Q: The target is an archaeal AMMECR1 domain-containing protein: MEVTILTKPEPYSEPKKMLPDLVRIGRDGLIVSRGPFSGLLLPQVAPECGFDAMDFLSQTCLKAGLPPDAWLDEDTEVQHFEAQIFAEAAPEREVIEKSYADTTCGT
The starting nanobody, numbered sequentially along its chain: QVQLQESGGGLVQPGGSLRLSCAASGTDLSRSLVGWYRQAPGKERELVASILSSGNTYYAESVEGRFTISRDNVKNTLYLQMNSLKPEDTAMYYCRDALSNSWGQGTQVTVSS

This is the structural model for those sequences.
Amino acid sequence: MEVTILTKPEPYSEPKKMLPDLVRIGRDGLIVSRGPFSGLLLPQVAPECGFDAMDFLSQTCLKAGLPPDAWLDEDTEVQHFEAQIFAEAAPEREVIEKSYADTTCGT
Amino acid sequence: QVQLQESGGGLVQPGGSLRLSCAASGTDLSRSLVGWYRQAPGKERELVASILSSGNTYYAESVEGRFTISRDNVKNTLYLQMNSLKPEDTAMYYCRDALSNSWGQGTQVTVSS
């Protein structure tokens, strides 16, 4: 049994247009929220689905029920976090990431 | 310095087709988040379709299956092929480069029965 623990989400403080340069594919998860709308994607989703940083931001917006460009709006909060996975044996992040990477988008 | 110029709007009967074009300068559409928006009288502007630098596309539920967004990287031009047009598609259509927050002047589409 694997347990996933998320770090405390933190908002980006940089201008919205810089976000594609700041998102670390495979490392960062994203939370997008605006008013009652909220969505979360885990760090492994982007590499599993072949998203670059802009795709990942846009897909997280879609998960929240928002338009794909919503992350550029000042009313939209974008937070980042990391996921840490604890396995029964010694920490084997390489093995755990490989397991998540085998999960294909849309299958 | 980013300039976007829409064309191809007009009057069409229900069920008809139109193709909108958006010629861009001062930006590379293949490296941005670009899309078509529309605004009907008395309504808020809404996203109709977008295409990411990766080539992934998005369509509003109301137009999916009827509209196709595409990009010609040689001409640096964004297109919207609109088929099976309905009166509710009547709006001013705008091209937008989201990263630069640049808008075109708009082109009117009117679908009249």
């Amino acid at each position: 049994m694997e347990v996933t623990i998320l770090t405390k989400p933190e908002p980006y403080s940089e201008p919205k247009k810089m976000l594609p340069d700041l998102v670390r594919i495979g490392r960062d998860g994203l939370i997008v929220s605006r008013g009652p709308f909220s969505g979360l994607l885990l760090p492994q989703v982007a590499p599993e689905c072949g998203f670059d940083a802009m795709d990942f931001l846009s897909q997280t917006c879609l998960k929240a029920g928002l338009p794909p460009d919503a992350w550029l709006d000042e009313d939209t909060e974008v937070q980042h976090f990391e996921a840490q996975i604890f396995a029964e044996a010694a920490p084997e992040r390489e093995v755990i990431e490989k397991s998540y990477a085998d999960t294909t988008c849309g299958t | 310095q980013v300039q976007l110029q829409e064309s191809g709007g007009g009057l069409v009967q229900p069920g008809g087709s139109l193709r909108l074009s958006c010629a861009a300068s001062g930006t590379d559409l293949s490296r941005s988040l670009v899309g078509w928006y529309r605004q009907a009288p008395g309504k808020e502007r809404e996203l109709v379709a977008s295409i990411l630098s990766s080539g992934n596309t998005y369509y509003a539920e109301s137009v999916e299956g009827r509209f196709t967004i595409s990009r010609d990287n040689v001409k640096n031009t964004l297109y919207l092929q609109m088929n099976s047009l309905k009166p509710e598609d009547t709006a001013m259509y705008y091209c937008r480069d989201a990263l630069s927050n640049s808008w075109g002047q708009g082109t009117q589409v009117t679908v009249s029965s």

A: All structures and binding effects here are computed with a model, and none is measured.

Q: The first step is S50D. The binder's S50, in CDR2, only grazes target P68. What does aspartate do?

A: It scores level with the starting design, which remains the incumbent. D50 rests against P68 but brings a negative charge near target D69, so the packing and repulsion may cancel.

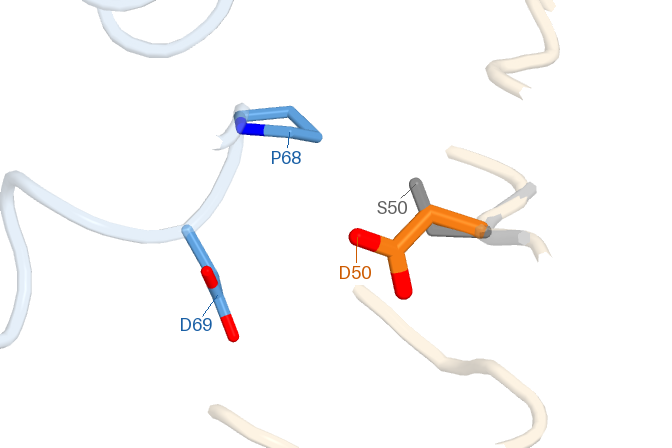
S50D beside target P68 and D69, with the old side chain gray, the new one orange and target residues blue. The close-ups each come from a single predicted structure, whose polar contacts are dashed; the text follows the consensus of the predictions, so the two can differ.

Q: Binder N56, also in CDR2, hydrogen-bonds to target D55. What about N56K?

A: Predicted binding is essentially unchanged, so N56 stays. The lysine finds no lasting partner, even with an acid nearby, which suggests that asparagine's hydrogen bond is worth little.

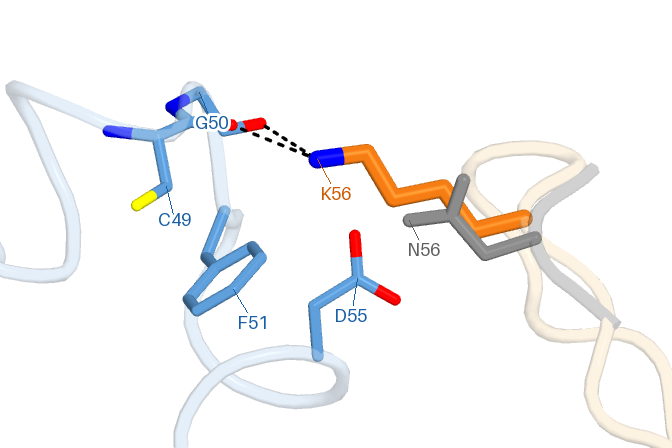
N56K with target F51 and D55.

Q: And S32F+L99Y? The binder's S32 in CDR1 brushes target M54, while its L99 in CDR3 lies against target L72.

A: The pair scores below the incumbent and is dropped. The model cannot place this variant reliably. Two larger aromatic side chains may crowd the interface, but neither can be blamed individually.

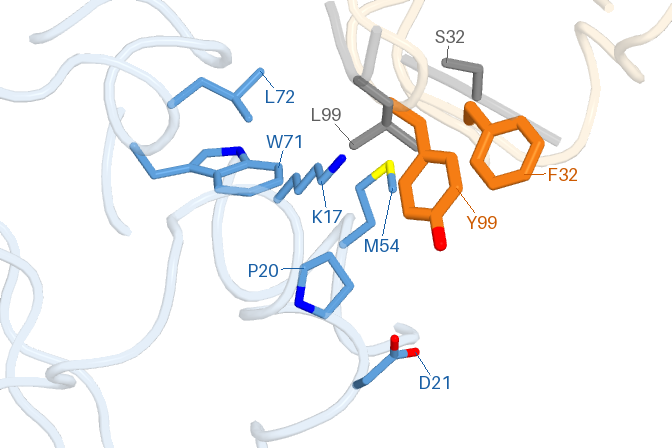
S32F+L99Y with target residues including P20, M54, W71 and L72.

Q: Binder R96 in CDR3 forms a salt bridge with target D69. How does R96N fare?

A: It scores about the same, and the incumbent stands. N96 has no stable contact, and binder N56 loses its bond to target D55 as well. The salt bridge seems dispensable here, perhaps because exposed charges are already well satisfied by water.

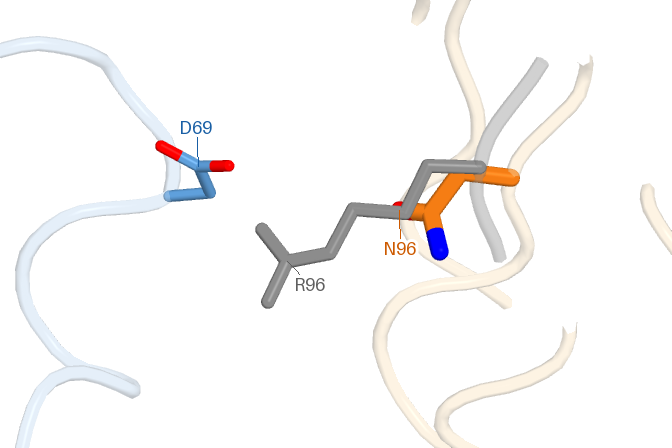
R96N with target D69.

Q: What does R31F do in CDR1, where the binder's arginine scarcely reaches target M54?

A: It makes no real difference to the prediction and is not kept. Phenylalanine also just skims M54, so the position probably lies too far out to matter much.

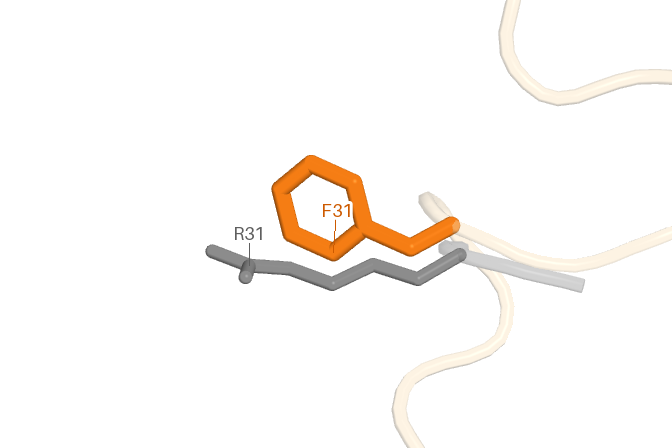
R31F, with no target residue near enough to be drawn.

Q: Next is L52K+L99W. Binder L52 in CDR2 sits against target D55, and binder L99 against target L72.

A: This variant is predicted to bind far worse and is discarded. No trustworthy binding arrangement emerges. A charge at 52, extra bulk at 99, or both could be responsible.

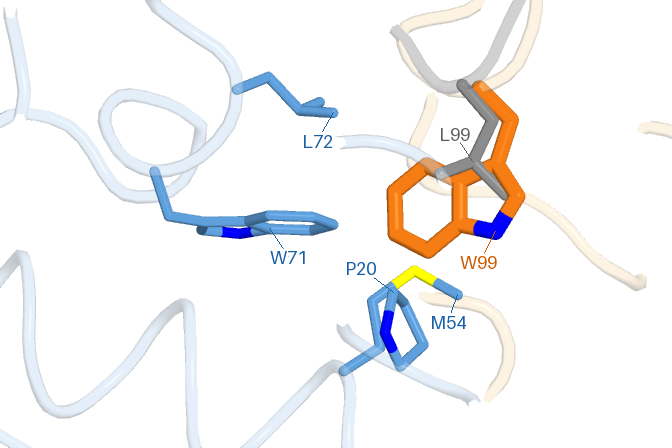
L99W overlaid on the incumbent's pose, with target P20, M54, W71 and L72.

Q: What if N56Y replaces the binder asparagine that hydrogen-bonds to target D55?

A: It scores above the incumbent and takes its place. Y56 packs against target L62, while binder S53 and S54 gain backbone hydrogen bonds to D55 and S53 adds a side-chain bond. The ring probably covers a hydrophobic patch that neither asparagine nor lysine uses, helping CDR2 settle against the target's helix.

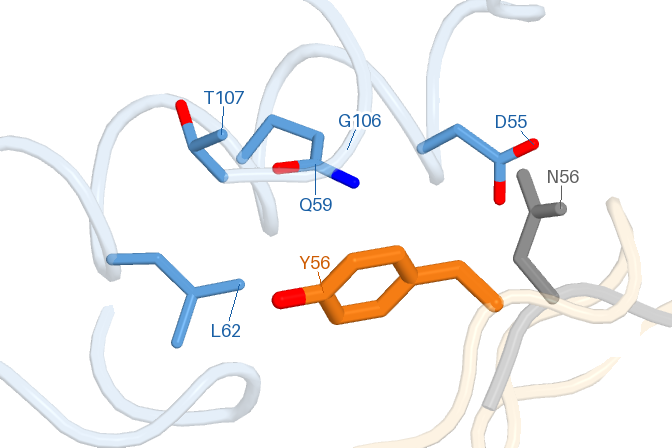
N56Y with target residues including D55, Q59 and L62.

Q: Binder S54 in CDR2 now holds target D55 through both backbone and side chain. How does S54Y compare?

A: Predicted binding gets worse, so serine stays. Y54 keeps the backbone bond and leans on target F51 and D55, but the side-chain bond is gone. The added packing apparently cannot replace a small hydroxyl placed right beside the carboxylate.

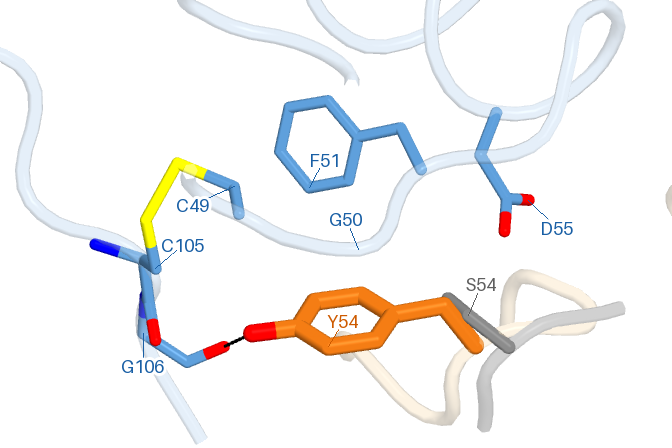
S54Y with target residues including F51 and D55.

Q: Then comes R31K+S50M. Binder R31 makes only glancing contact with target M54, as does binder S50 with target P68.

A: Together they are predicted to bind better, and both enter the incumbent. K31 remains marginal, whereas M50 packs against P68 and D69, and the binder's framework L47 loses contact with P68. Methionine plausibly fills space without the repulsion aspartate brings, though no variant separates its effect from that of K31.

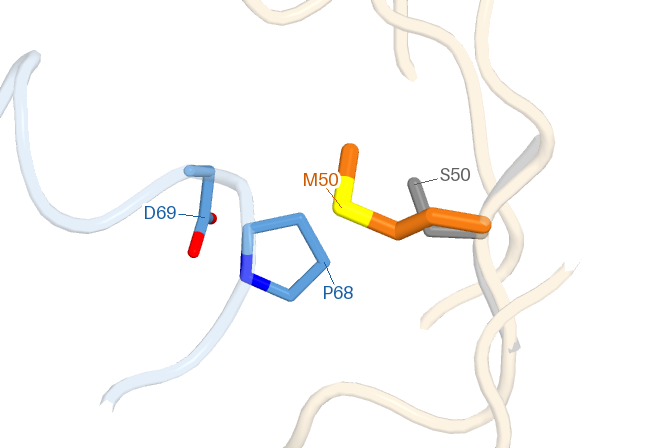
S50M with target P68 and D69.

Q: What about L33I+L52K? Binder L33 in CDR1 rests on target D69 and W71, and binder L52 now on target S58 and Q59.

A: The combination scores far below the incumbent and is set aside. It has no dependable predicted pose. L52K appears in both pairs that fall this far, which makes it a suspect, but isoleucine's different branching could contribute too.

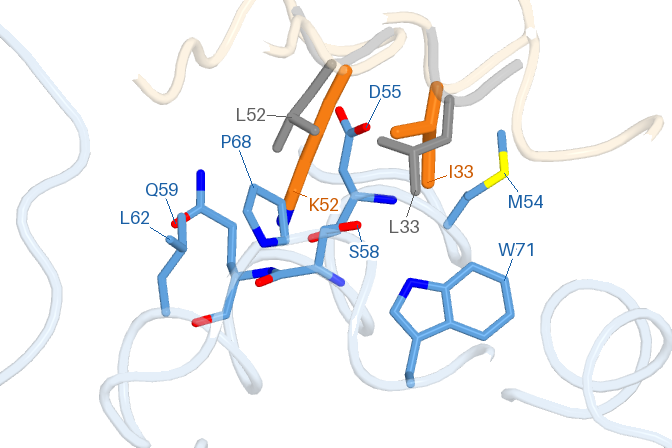
L33I+L52K overlaid on the incumbent's pose, with target residues including S58, Q59 and W71.

Q: Y56N restores the original asparagine where binder Y56 covers target L62. What happens?

A: The reversal is predicted to bind worse, so tyrosine is retained. N56 only brushes target F51 and Q59, and binder L99 loses a contact it has by now made with target K17. This supports the value of a ring on L62, even with K31 and M50 present.

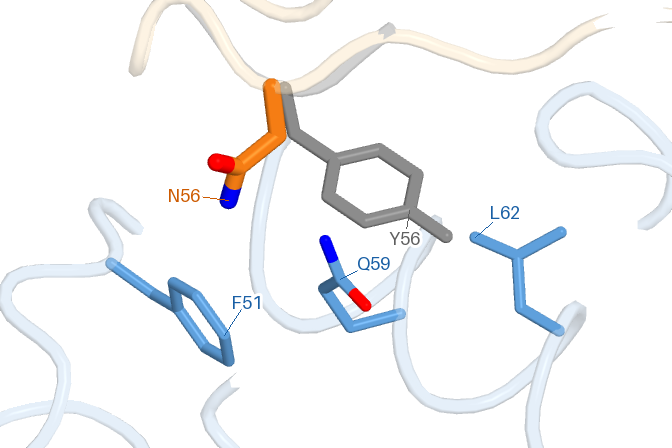
Y56N with target F51, Q59 and L62.

Q: Binder S53 in CDR2 hydrogen-bonds to target D52 and D55, and also has a backbone bond to D55. What does S53N give?

A: A design that scores above the incumbent and succeeds it. N53 keeps the bond to D52 and the backbone bond to D55, but lacks the side-chain bond to D55. The longer amide might meet D52 at a better angle, though the contacts alone do not explain the gain.

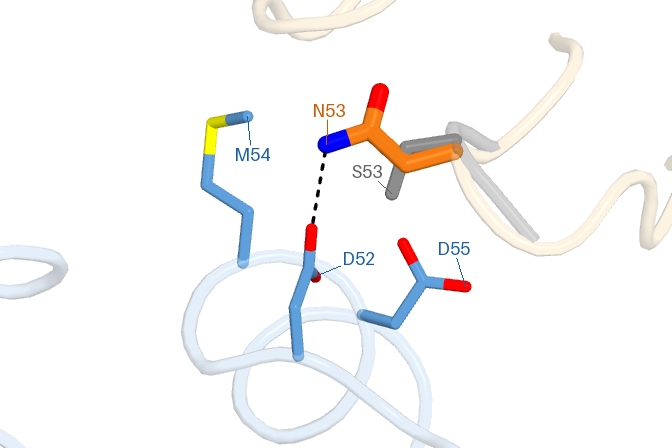
S53N with target D52, M54 and D55.

Q: And N53I, replacing the binder amide that bonds to target D52?

A: That scores below the incumbent, which keeps N53. Isoleucine preserves the backbone bond to D55 and presses against target D52 and M54, while binder L99 slips off target K17. Unlike serine or asparagine, it offers D52 no side-chain hydrogen bond, the likely cost.

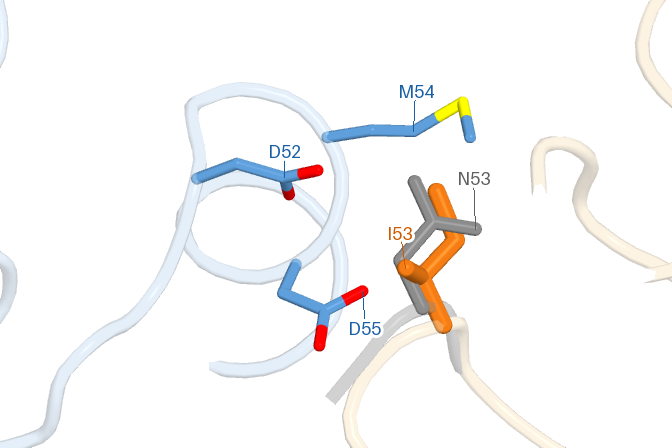
N53I with target D52, M54 and D55.

Q: Binder L52 lies across target D55, S58 and Q59. How does L52N do?

A: It is predicted to bind far worse, and leucine stays. N52 makes a hydrogen bond to D55, but the packing disappears, along with the backbone bonds from binder N53 and S54 to D55. Leucine seems to seat the loop so that its neighbors can make those bonds.

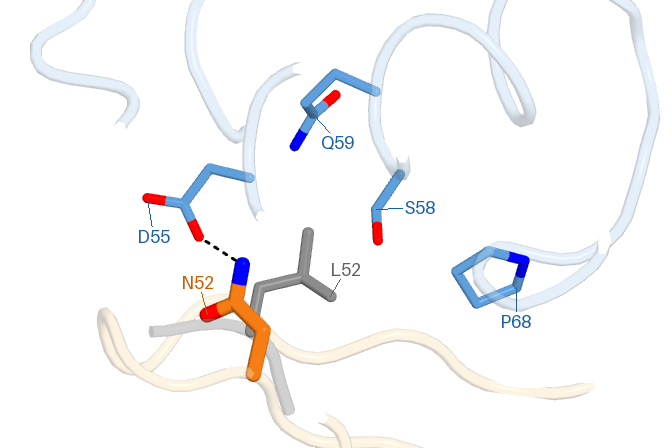
L52N with target D55, S58, Q59 and P68.

Q: What about L52P, at the same binder position against target D55, S58 and Q59?

A: Proline scores far below the incumbent and is not adopted. It hardly reaches D55. Binder L33 and L47 pick up contacts with target M54 and P68, respectively, while binder L99 leaves target K17. Being nonpolar is apparently insufficient: leucine's reach seems to matter, and proline may also strain the backbone.

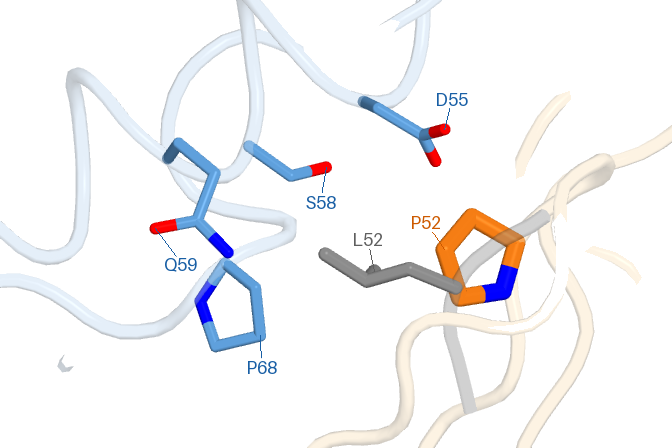
L52P with target D55, S58, Q59 and P68.

Q: Binder Y58 in CDR2 packs against target L62 and P68. How does Y58I compare?

A: Predicted binding is worse, so Y58 remains. Isoleucine touches the same residues, but binder M50 loses its contact with target D69. The broad ring may cover this surface more fully and help position the methionine.

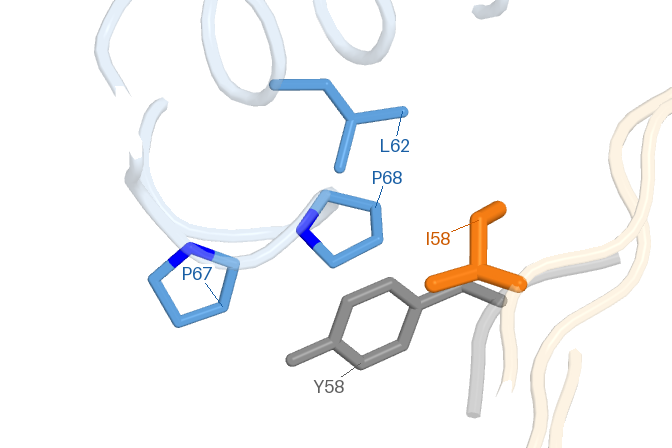
Y58I with target L62, P67 and P68.

Q: Which design is best overall?

A: The incumbent carrying R31K+S50M+S53N+N56Y. It is predicted to bind far better than the starting design, and its interface is modelled with confidence.
Its sequence is: QVQLQESGGGLVQPGGSLRLSCAASGTDLSKSLVGWYRQAPGKERELVAMILNSGYTYYAESVEGRFTISRDNVKNTLYLQMNSLKPEDTAMYYCRDALSNSWGQGTQVTVSS

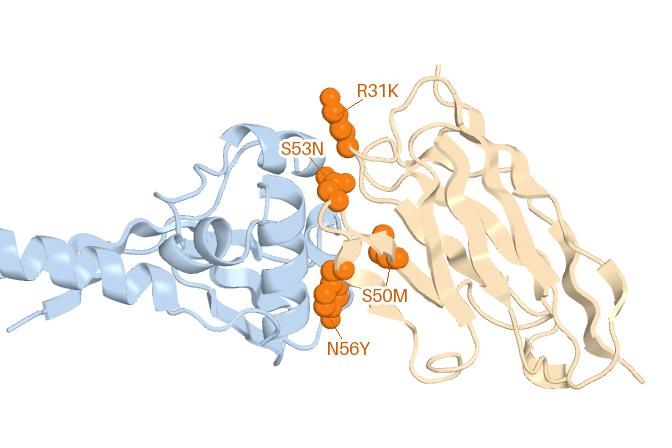
The whole final complex, with the target pale blue, the binder pale orange and the side chains that differ from the start as orange spheres.

Q: What does this target want from a binder?

A: The predictions favor a CDR2 that combines packing with well-placed hydrogen bonds. Binder position 52 is the most sensitive to single replacements, preferring leucine across target D55, S58 and Q59. Small polar side chains suit the target's acids: binder N53 for D52 and binder S54 for D55, with both backbones also bonding to D55. Tyrosines at binder 56 and 58 cover target L62, the latter also P68. Binder M50 fits against target P68 and D69, though its predicted benefit is seen only alongside K31.

Outside CDR2, binder L33 rests on target D69 and W71, and binder L99 on target K17 and M54; neither is varied alone. Binder Y37 hydrogen-bonds to target D69, and binder R96 forms a salt bridge with it that appears optional in the starting design.

The predictions argue against asparagine or proline at binder 52, and isoleucine at 53 or 58. They also disfavor tyrosine at 54 and a return to asparagine at 56. Lysine at 52 and aromatics at 32 or 99 call for caution, with evidence only from paired replacements.